A binder for this site on a LysR-type helix-turn-helix domain from Pseudomonadota had to cover a chemically mixed surface. Several arginines and an aspartate lay among serines, threonines and a few nonpolar side chains, spread over helices and loops. Such domains generally bind DNA in bacterial transcriptional regulators. The structures and outcomes described here were all predicted by computation, and none was checked by experiment.

Target sequence: MDKVAALRAFVAVAEAGGFSSAARRLEMAASSVVRSVDSLEESLGTVLFNRTTRQVTLSEAGATYYSRTKKLLEDLADADDLDRAQAT

Starting minibinder, 91 residues: QSEKELIELLEDLLAMVEANPKRFKKYQPPIADLLKEIGERRGLSPSKEEKFFEAIKKAVKKVLKGEISKKELEKAFEKIIKELLGGEDDQ

A model of the two together, with the target as the first chain:
Amino acid sequence: MDKVAALRAFVAVAEAGGFSSAARRLEMAASSVVRSVDSLEESLGTVLFNRTTRQVTLSEAGATYYSRTKKLLEDLADADDLDRAQAT
Amino acid sequence: QSEKELIELLEDLLAMVEANPKRFKKYQPPIADLLKEIGERRGLSPSKEEKFFEAIKKAVKKVLKGEISKKELEKAFEKIIKELLGGEDDQ
Repeated sequence: MDKVAALRAFVAVAEAGGFSSAARRLEMAASSVVRSVDSLEESLGTVLFNRTTRQVTLSEAGATYYSRTKKLLEDLADADDLDRAQAT
Repeated sequence: QSEKELIELLEDLLAMVEANPKRFKKYQPPIADLLKEIGERRGLSPSKEEKFFEAIKKAVKKVLKGEISKKELEKAFEKIIKELLGGEDDQ
């Protein structure tokens, strides 16, 4: 499992409120986004989303994980941007 | 709920089944409910909703088996609705 790709998929789903919406943002197949989130939940041993017929919402664990992983991904992006870090 | 929002929900459920086909039994009833609601918004009568439903259910099964593409499903969706709305009335 590509952990960083799975985290990006998870964060995108949380922010978009749906797998198909997140998939469009990520330019991925919607089923691939679902598989990435499924693998992440399996790896963590917990559900991150409540998946009803009408909504995809963060579980309690998912909300905590979202806050932590969104920060990690932002810090990773900042670390990768050596030009911006030099300019400021 | 707009028709666009219902279609997005349907796409999400189909994506979950595509990702794990064992989910079909769990999600078949809510997929059915969404298809019925979409048919109502397109102006199908209750009896034509049932016909739309059975026809689209067969097409969805073909997509999940890999026999037709998602684009072919979209075309089938529009064709079935057009036929049911444009068909001759029962006497």

In the starting model, binder helix 1 ran across target G18, F19, S20, R24, A30, S31 and V34, and also reached R51 and R54. Binder helix 2 met target D38, T53 and R54. Each mutant carried one swap in the binder and was compared with the reference, meaning the best design up to that point, initially the starting sequence.

The E8D swap shortened a glutamate in helix 1 that formed a salt bridge with target R24. The predicted affinity held roughly steady, and the reference was unchanged. Aspartate kept the salt bridge, suggesting that a carboxylate on a shorter side chain could still serve the flexible arginine.

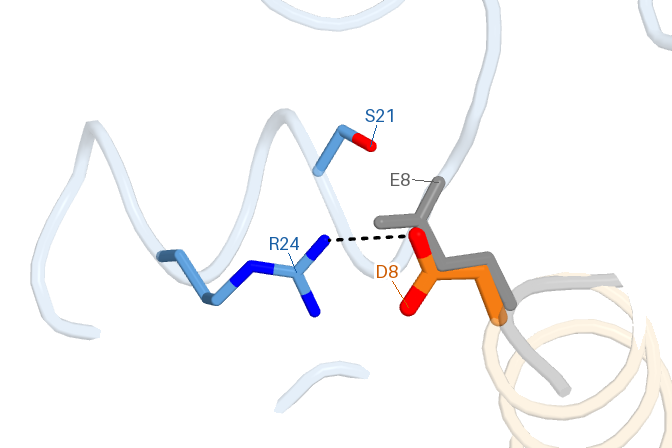
E8D is shown with target S21 and R24, with the old side chain in gray, the new one in orange and target residues in blue. In every panel, a dashed line is a polar contact in that particular model; the description keeps to bonds found in a majority of the models.

Y27S replaced a tyrosine in helix 2 that only grazed target R51. The mutant was predicted to perform far worse than the reference and was dropped. It could not be placed reliably on the target, so its contacts were unknown. So light a contact hardly explained the loss, and the aromatic ring may also have supported the binder's own packing.

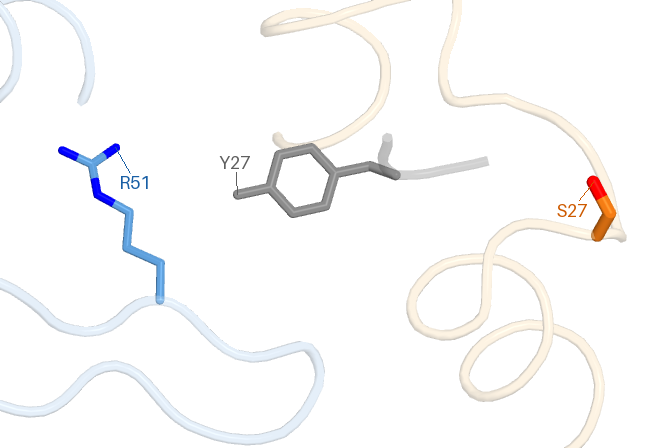
Y27S, overlaid on the reference pose, is shown with target R51.

L34E put an acid in place of a helix 2 leucine at the fringe of target T53 and R54. Relative to the reference, the computed result was much worse, and no dependable binding mode emerged. Although a nearby arginine might seem to invite a carboxylate, the leucine was probably partly buried, where a charge would be costly to strip of water.

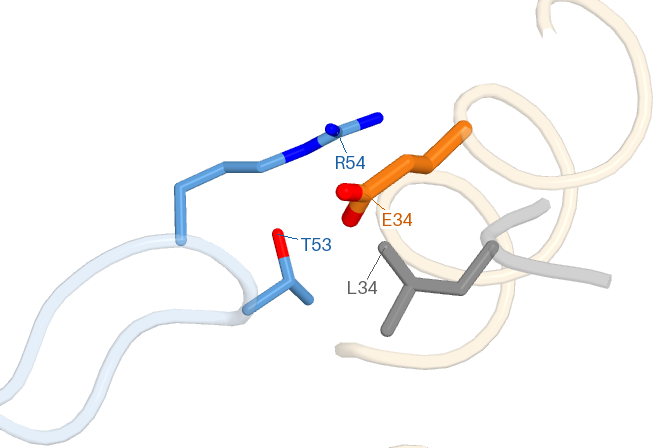
L34E, overlaid on the reference pose, is shown with target T53 and R54.

A19L enlarged a helix 1 alanine that rested against target S31 and V34. For this binder, the swap was predicted to hinder binding severely, and the model of the complex became uncertain. A methyl group lying directly against a target helix leaves little spare room, so leucine probably held the two surfaces apart.

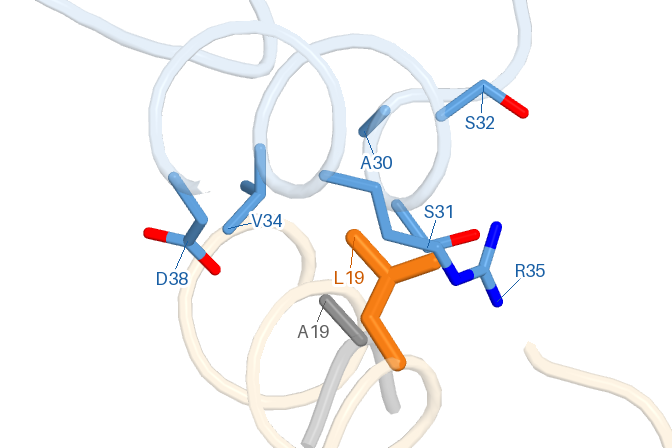
A19L, overlaid on the reference pose, is shown with target A30, S31, S32, V34, R35 and D38.

L35V altered a helix 2 leucine that had no persistent contact with the target. The predicted affinity improved, and this mutant became the reference. Valine made no persistent contact either, so the interface offered no direct explanation. The smaller, branched side chain may have adjusted how helix 2 sat within the binder.

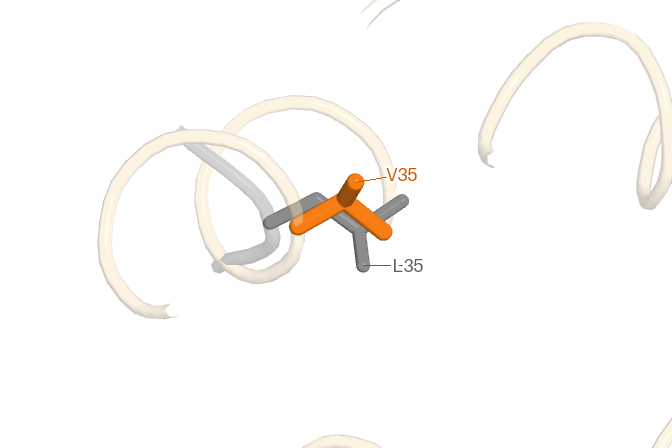
L35V is shown with no target residue near enough to be drawn.

D12N removed the charge from a helix 1 aspartate that lay against target G18 and F19 and hydrogen-bonded to the backbone of F19 and S20 and to the S20 side chain. The mutant performed worse than the reference in the prediction and was not kept. Asparagine retained the G18 contact and the backbone hydrogen bonds, but lost the packing on F19 and the bond to the serine side chain, while binder L13 gained a contact with target T53. Backbone NH groups at the start of a helix suit a negatively charged acceptor, and the neutral amide was probably a poorer match.

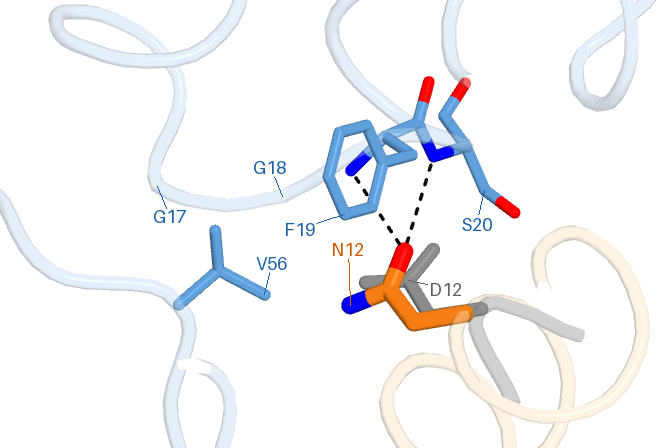
D12N is shown with target G17, G18, F19, S20 and V56.

A15T added a hydroxyl and a methyl group to a helix 1 alanine that sat against target A30. Compared with the reference, the computed outcome was far worse, and the mutant had no trustworthy placement. Two facing alanines allow helices to approach closely, and threonine was probably too bulky for the gap.

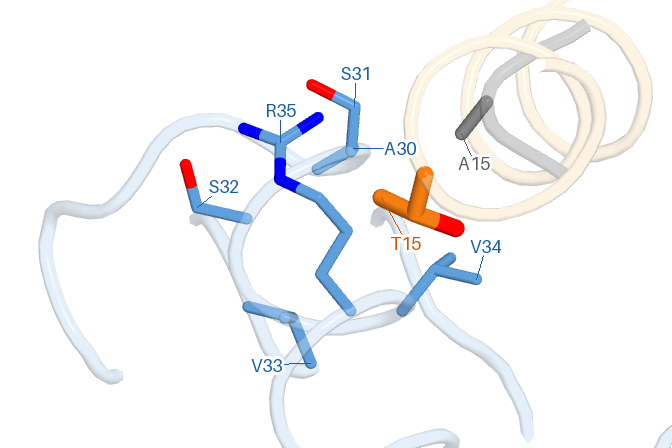
A15T, overlaid on the reference pose, is shown with target A30, S31, S32, V33, V34 and R35.

E8D was then made in the reference carrying L35V, again at the glutamate paired with target R24. In this background it was predicted to hinder binding, and glutamate was retained. The salt bridge was still present, so the contacts did not account for the difference from the earlier result. Glutamate's longer reach or greater helix propensity may have given it an advantage that showed only in some contexts.

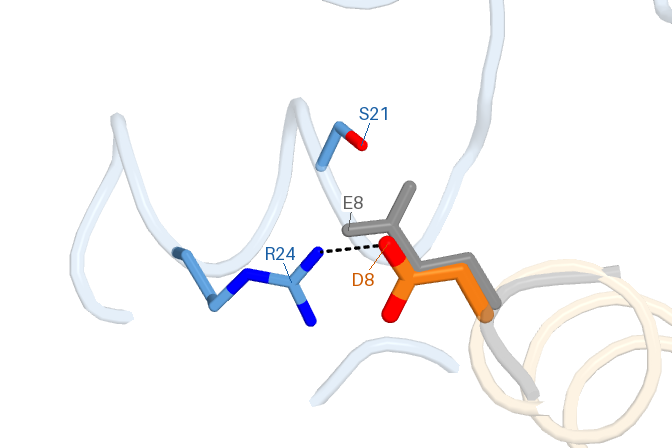
E8D in the L35V background is shown with target S21 and R24.

L13I exchanged a helix 1 leucine, in marginal contact with target T53, for its isomer. The predicted affinity declined, and the swap was discarded. Isoleucine brushed T53 in the same way, leaving no visible cause at the interface. Branching next to the backbone may have suited the helix or its internal packing less well.

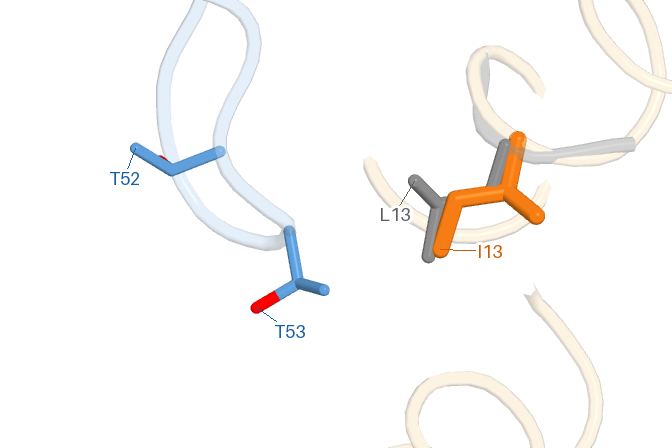
L13I is shown with target T52 and T53.

M16W replaced the helix 1 methionine that nestled among target F19, V34 and R51. Against the target, the mutant was modelled as far worse than the reference, with no well-defined complex. Methionine is nonpolar and flexible enough to follow an irregular surface, whereas the large, rigid indole probably could not fit the same space.

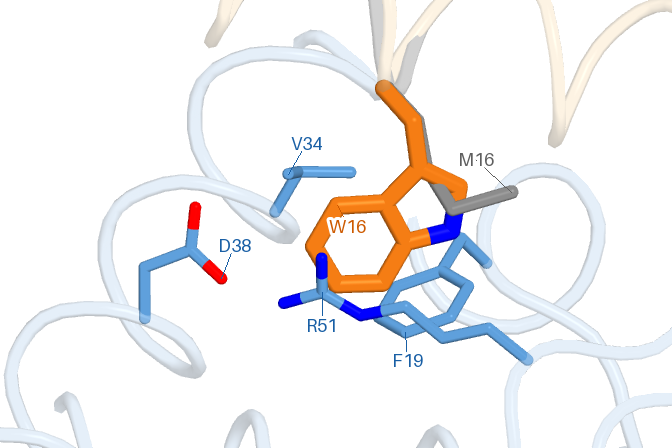
M16W is shown with target F19, V34, D38 and R51.

R23Y removed a helix 2 arginine that formed a salt bridge with target D38 but also lay near the like charge of target R51. The prediction placed the mutant below the reference, which stayed in place. Tyrosine found no lasting partner, and binder E18 lost its contact with target S31. The salt bridge was apparently worth more than any relief from repulsion.

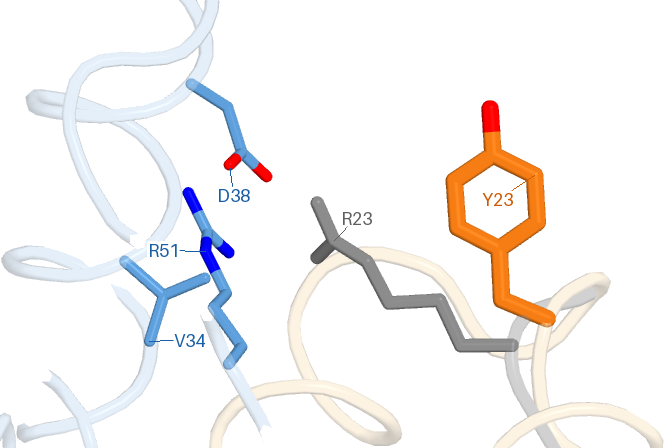
R23Y is shown with target V34, D38 and R51.

A15N introduced an amide at the alanine facing target A30. The swap was predicted to hinder binding greatly, and the binder's position could not be assigned with confidence. Threonine and asparagine differ in shape, but both are larger and more polar than alanine. Together they pointed to a tight, nonpolar contact, although size and polarity could not be separated as causes.

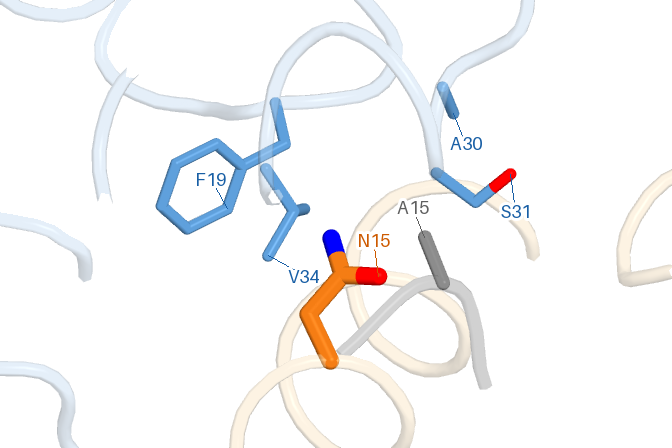
A15N, overlaid on the reference pose, is shown with target F19, A30, S31 and V34.

E37L substituted leucine for the helix 2 glutamate that formed a salt bridge with target R54. The predicted affinity fell sharply, and no reliable pose was obtained. Leucine could not balance the arginine's charge, so the swap probably cost helix 2 an important attachment to the target loop.

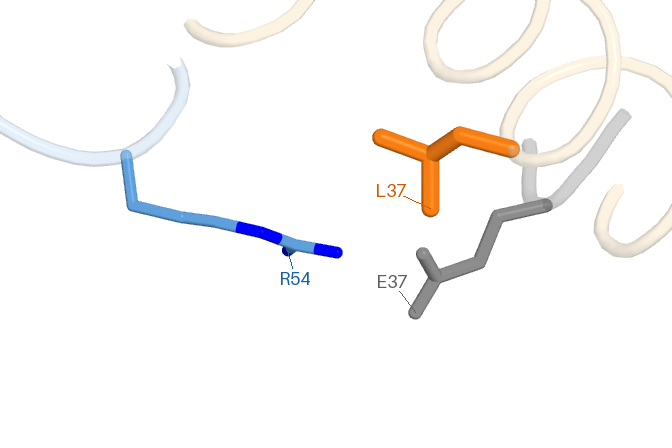
E37L, overlaid on the reference pose, is shown with target R54.

E74P placed proline in helix 4, where the glutamate had only skimmed target A29. The mutant was predicted to perform on par with the reference and was not adopted. Proline made a similarly faint contact, now with target S31. Proline often disrupts helices, but in this background the position seemed to contribute little and to tolerate the constraint.

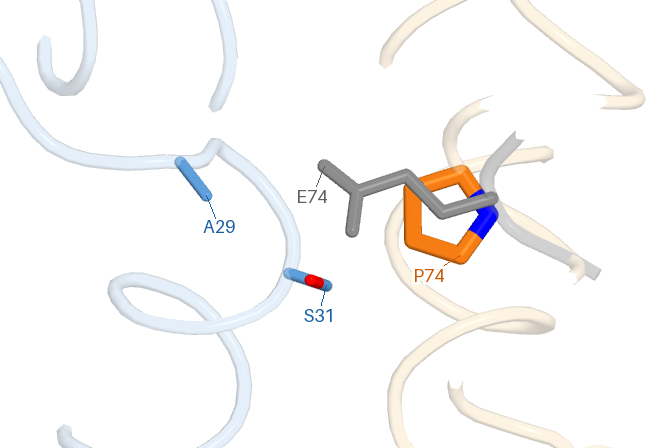
E74P is shown with target A29 and S31.

R23F put phenylalanine at the arginine that paired with target D38 and lay close to target R51. The computed outcome was worse than for the reference, and arginine was kept. Like tyrosine, phenylalanine made no stable contact with the target. The agreement between the two aromatic swaps supported the inference that this position needed to complement the charge of D38.

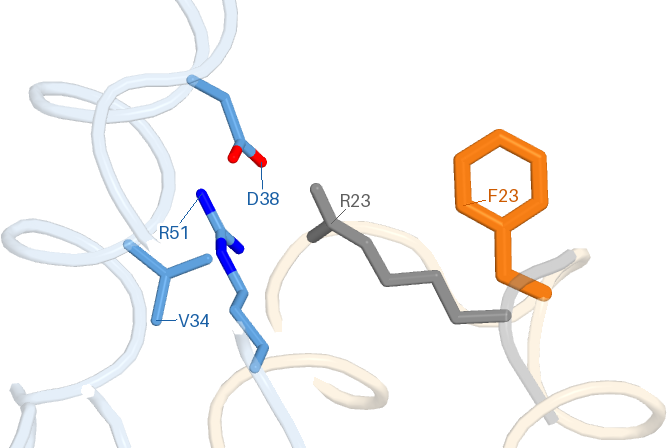
R23F is shown with target V34, D38 and R51.

Q1F changed the binder's N-terminal glutamine, a loop residue in slight contact with target R54. For this binder, the swap was predicted to be strongly detrimental, and the docked arrangement became uncertain. The original contact was too slight to explain an effect of this size, and the cause remained unclear.

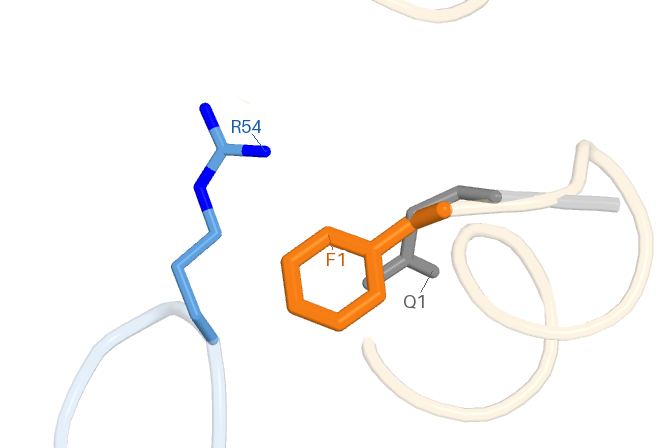
Q1F is shown with target R54.

L9Q made polar a helix 1 leucine that lay against target R54. The predicted affinity rose, and the mutant became the reference, now carrying L9Q/L35V. Glutamine kept the packing against R54, while binder L34 settled onto the same arginine and binder E74 gained a hydrogen bond to target S31. A side chain with a nonpolar stem and a polar tip plausibly suited arginine better than leucine did. The distant gain suggested that a small shift of the whole binder also contributed.

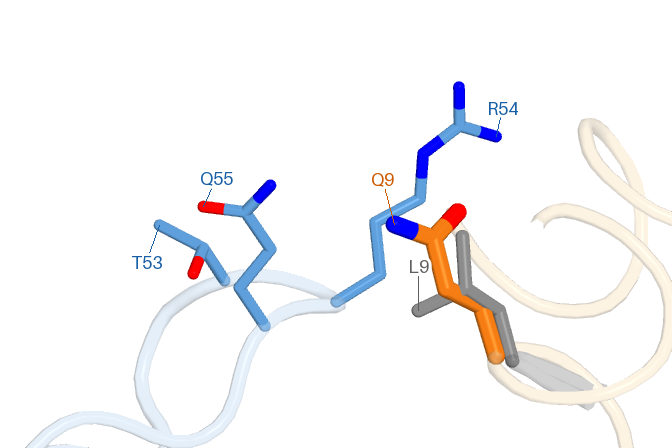
L9Q is shown with target T53, R54 and Q55.

E18V replaced a helix 1 glutamate that leaned on target S31. In the prediction, the mutant performed about as well as the reference, which was retained. Valine preserved the contact, implying that this position supplied modest packing and did not depend on its charge.

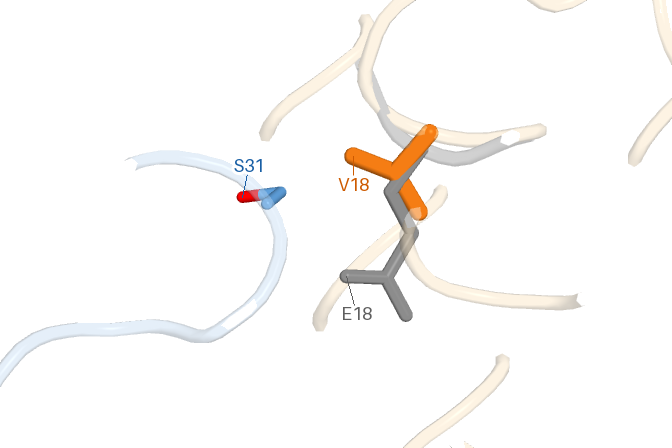
E18V is shown with target S31.

E74L replaced the helix 4 glutamate, which in this reference hydrogen-bonded to target S31. The computed result was far worse than for the reference, and the swap was rejected. Leucine made no lasting target contact, although binder A19 gained one with S31. Loss of the hydrogen bond was a plausible cause. Proline had been tolerated before that bond appeared, so the importance of this position may have depended on L9Q, though the two swaps also differed in chemistry.

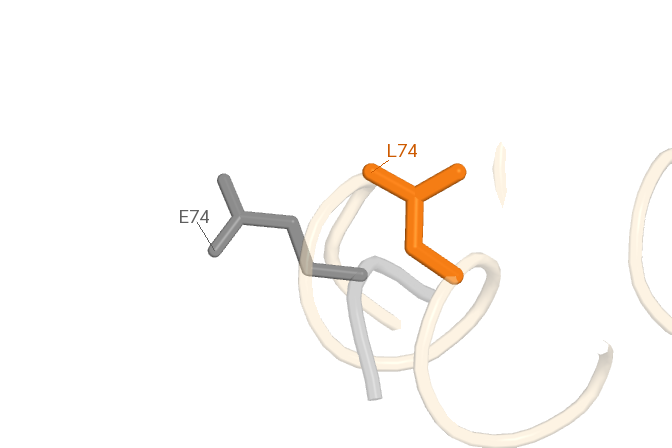
E74L is shown with the reference binder overlaid on the mutant's pose and no target residue near enough to be drawn.

The best design overall was L9Q/L35V, which was predicted to bind far better than the starting design and had a confidently modelled interface. In that model, binder Y27 also hydrogen-bonded to the backbone of target R51.

Final sequence: QSEKELIEQLEDLLAMVEANPKRFKKYQPPIADLVKEIGERRGLSPSKEEKFFEAIKKAVKKVLKGEISKKELEKAFEKIIKELLGGEDDQ

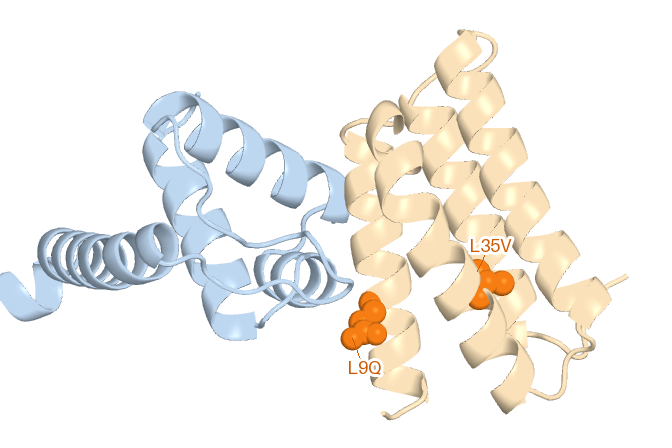
The whole final complex is shown with the target in pale blue, the binder in pale orange and the side chains changed by L9Q/L35V as orange spheres.

Overall, the predictions favored a closely fitted helix 1 surrounded by complementary charges. At its center, they favored aspartate at binder position 12 for the target G18–S20 segment, flexible methionine at 16 against target F19, V34 and R51, and alanines at 15 and 19 facing target A30 and V34. Around these, they favored glutamate at 8 for target R24, which the untested binder E11 also engaged, arginine at 23 for target D38, and glutamate at 74 for target S31. Target R54 was best served by binder Q9, L34 and E37 together. Binder Q1, L13, Y27 and V35 were also preferred, for reasons the contacts did not fully explain, while position 18 accepted either glutamate or valine. The changes the predictions disfavored were added bulk at 15, 16 or 19, loss of charge at 12, 23 or 37, an acid at 34, and leucine at 74 once the glutamate there had a hydrogen-bond partner.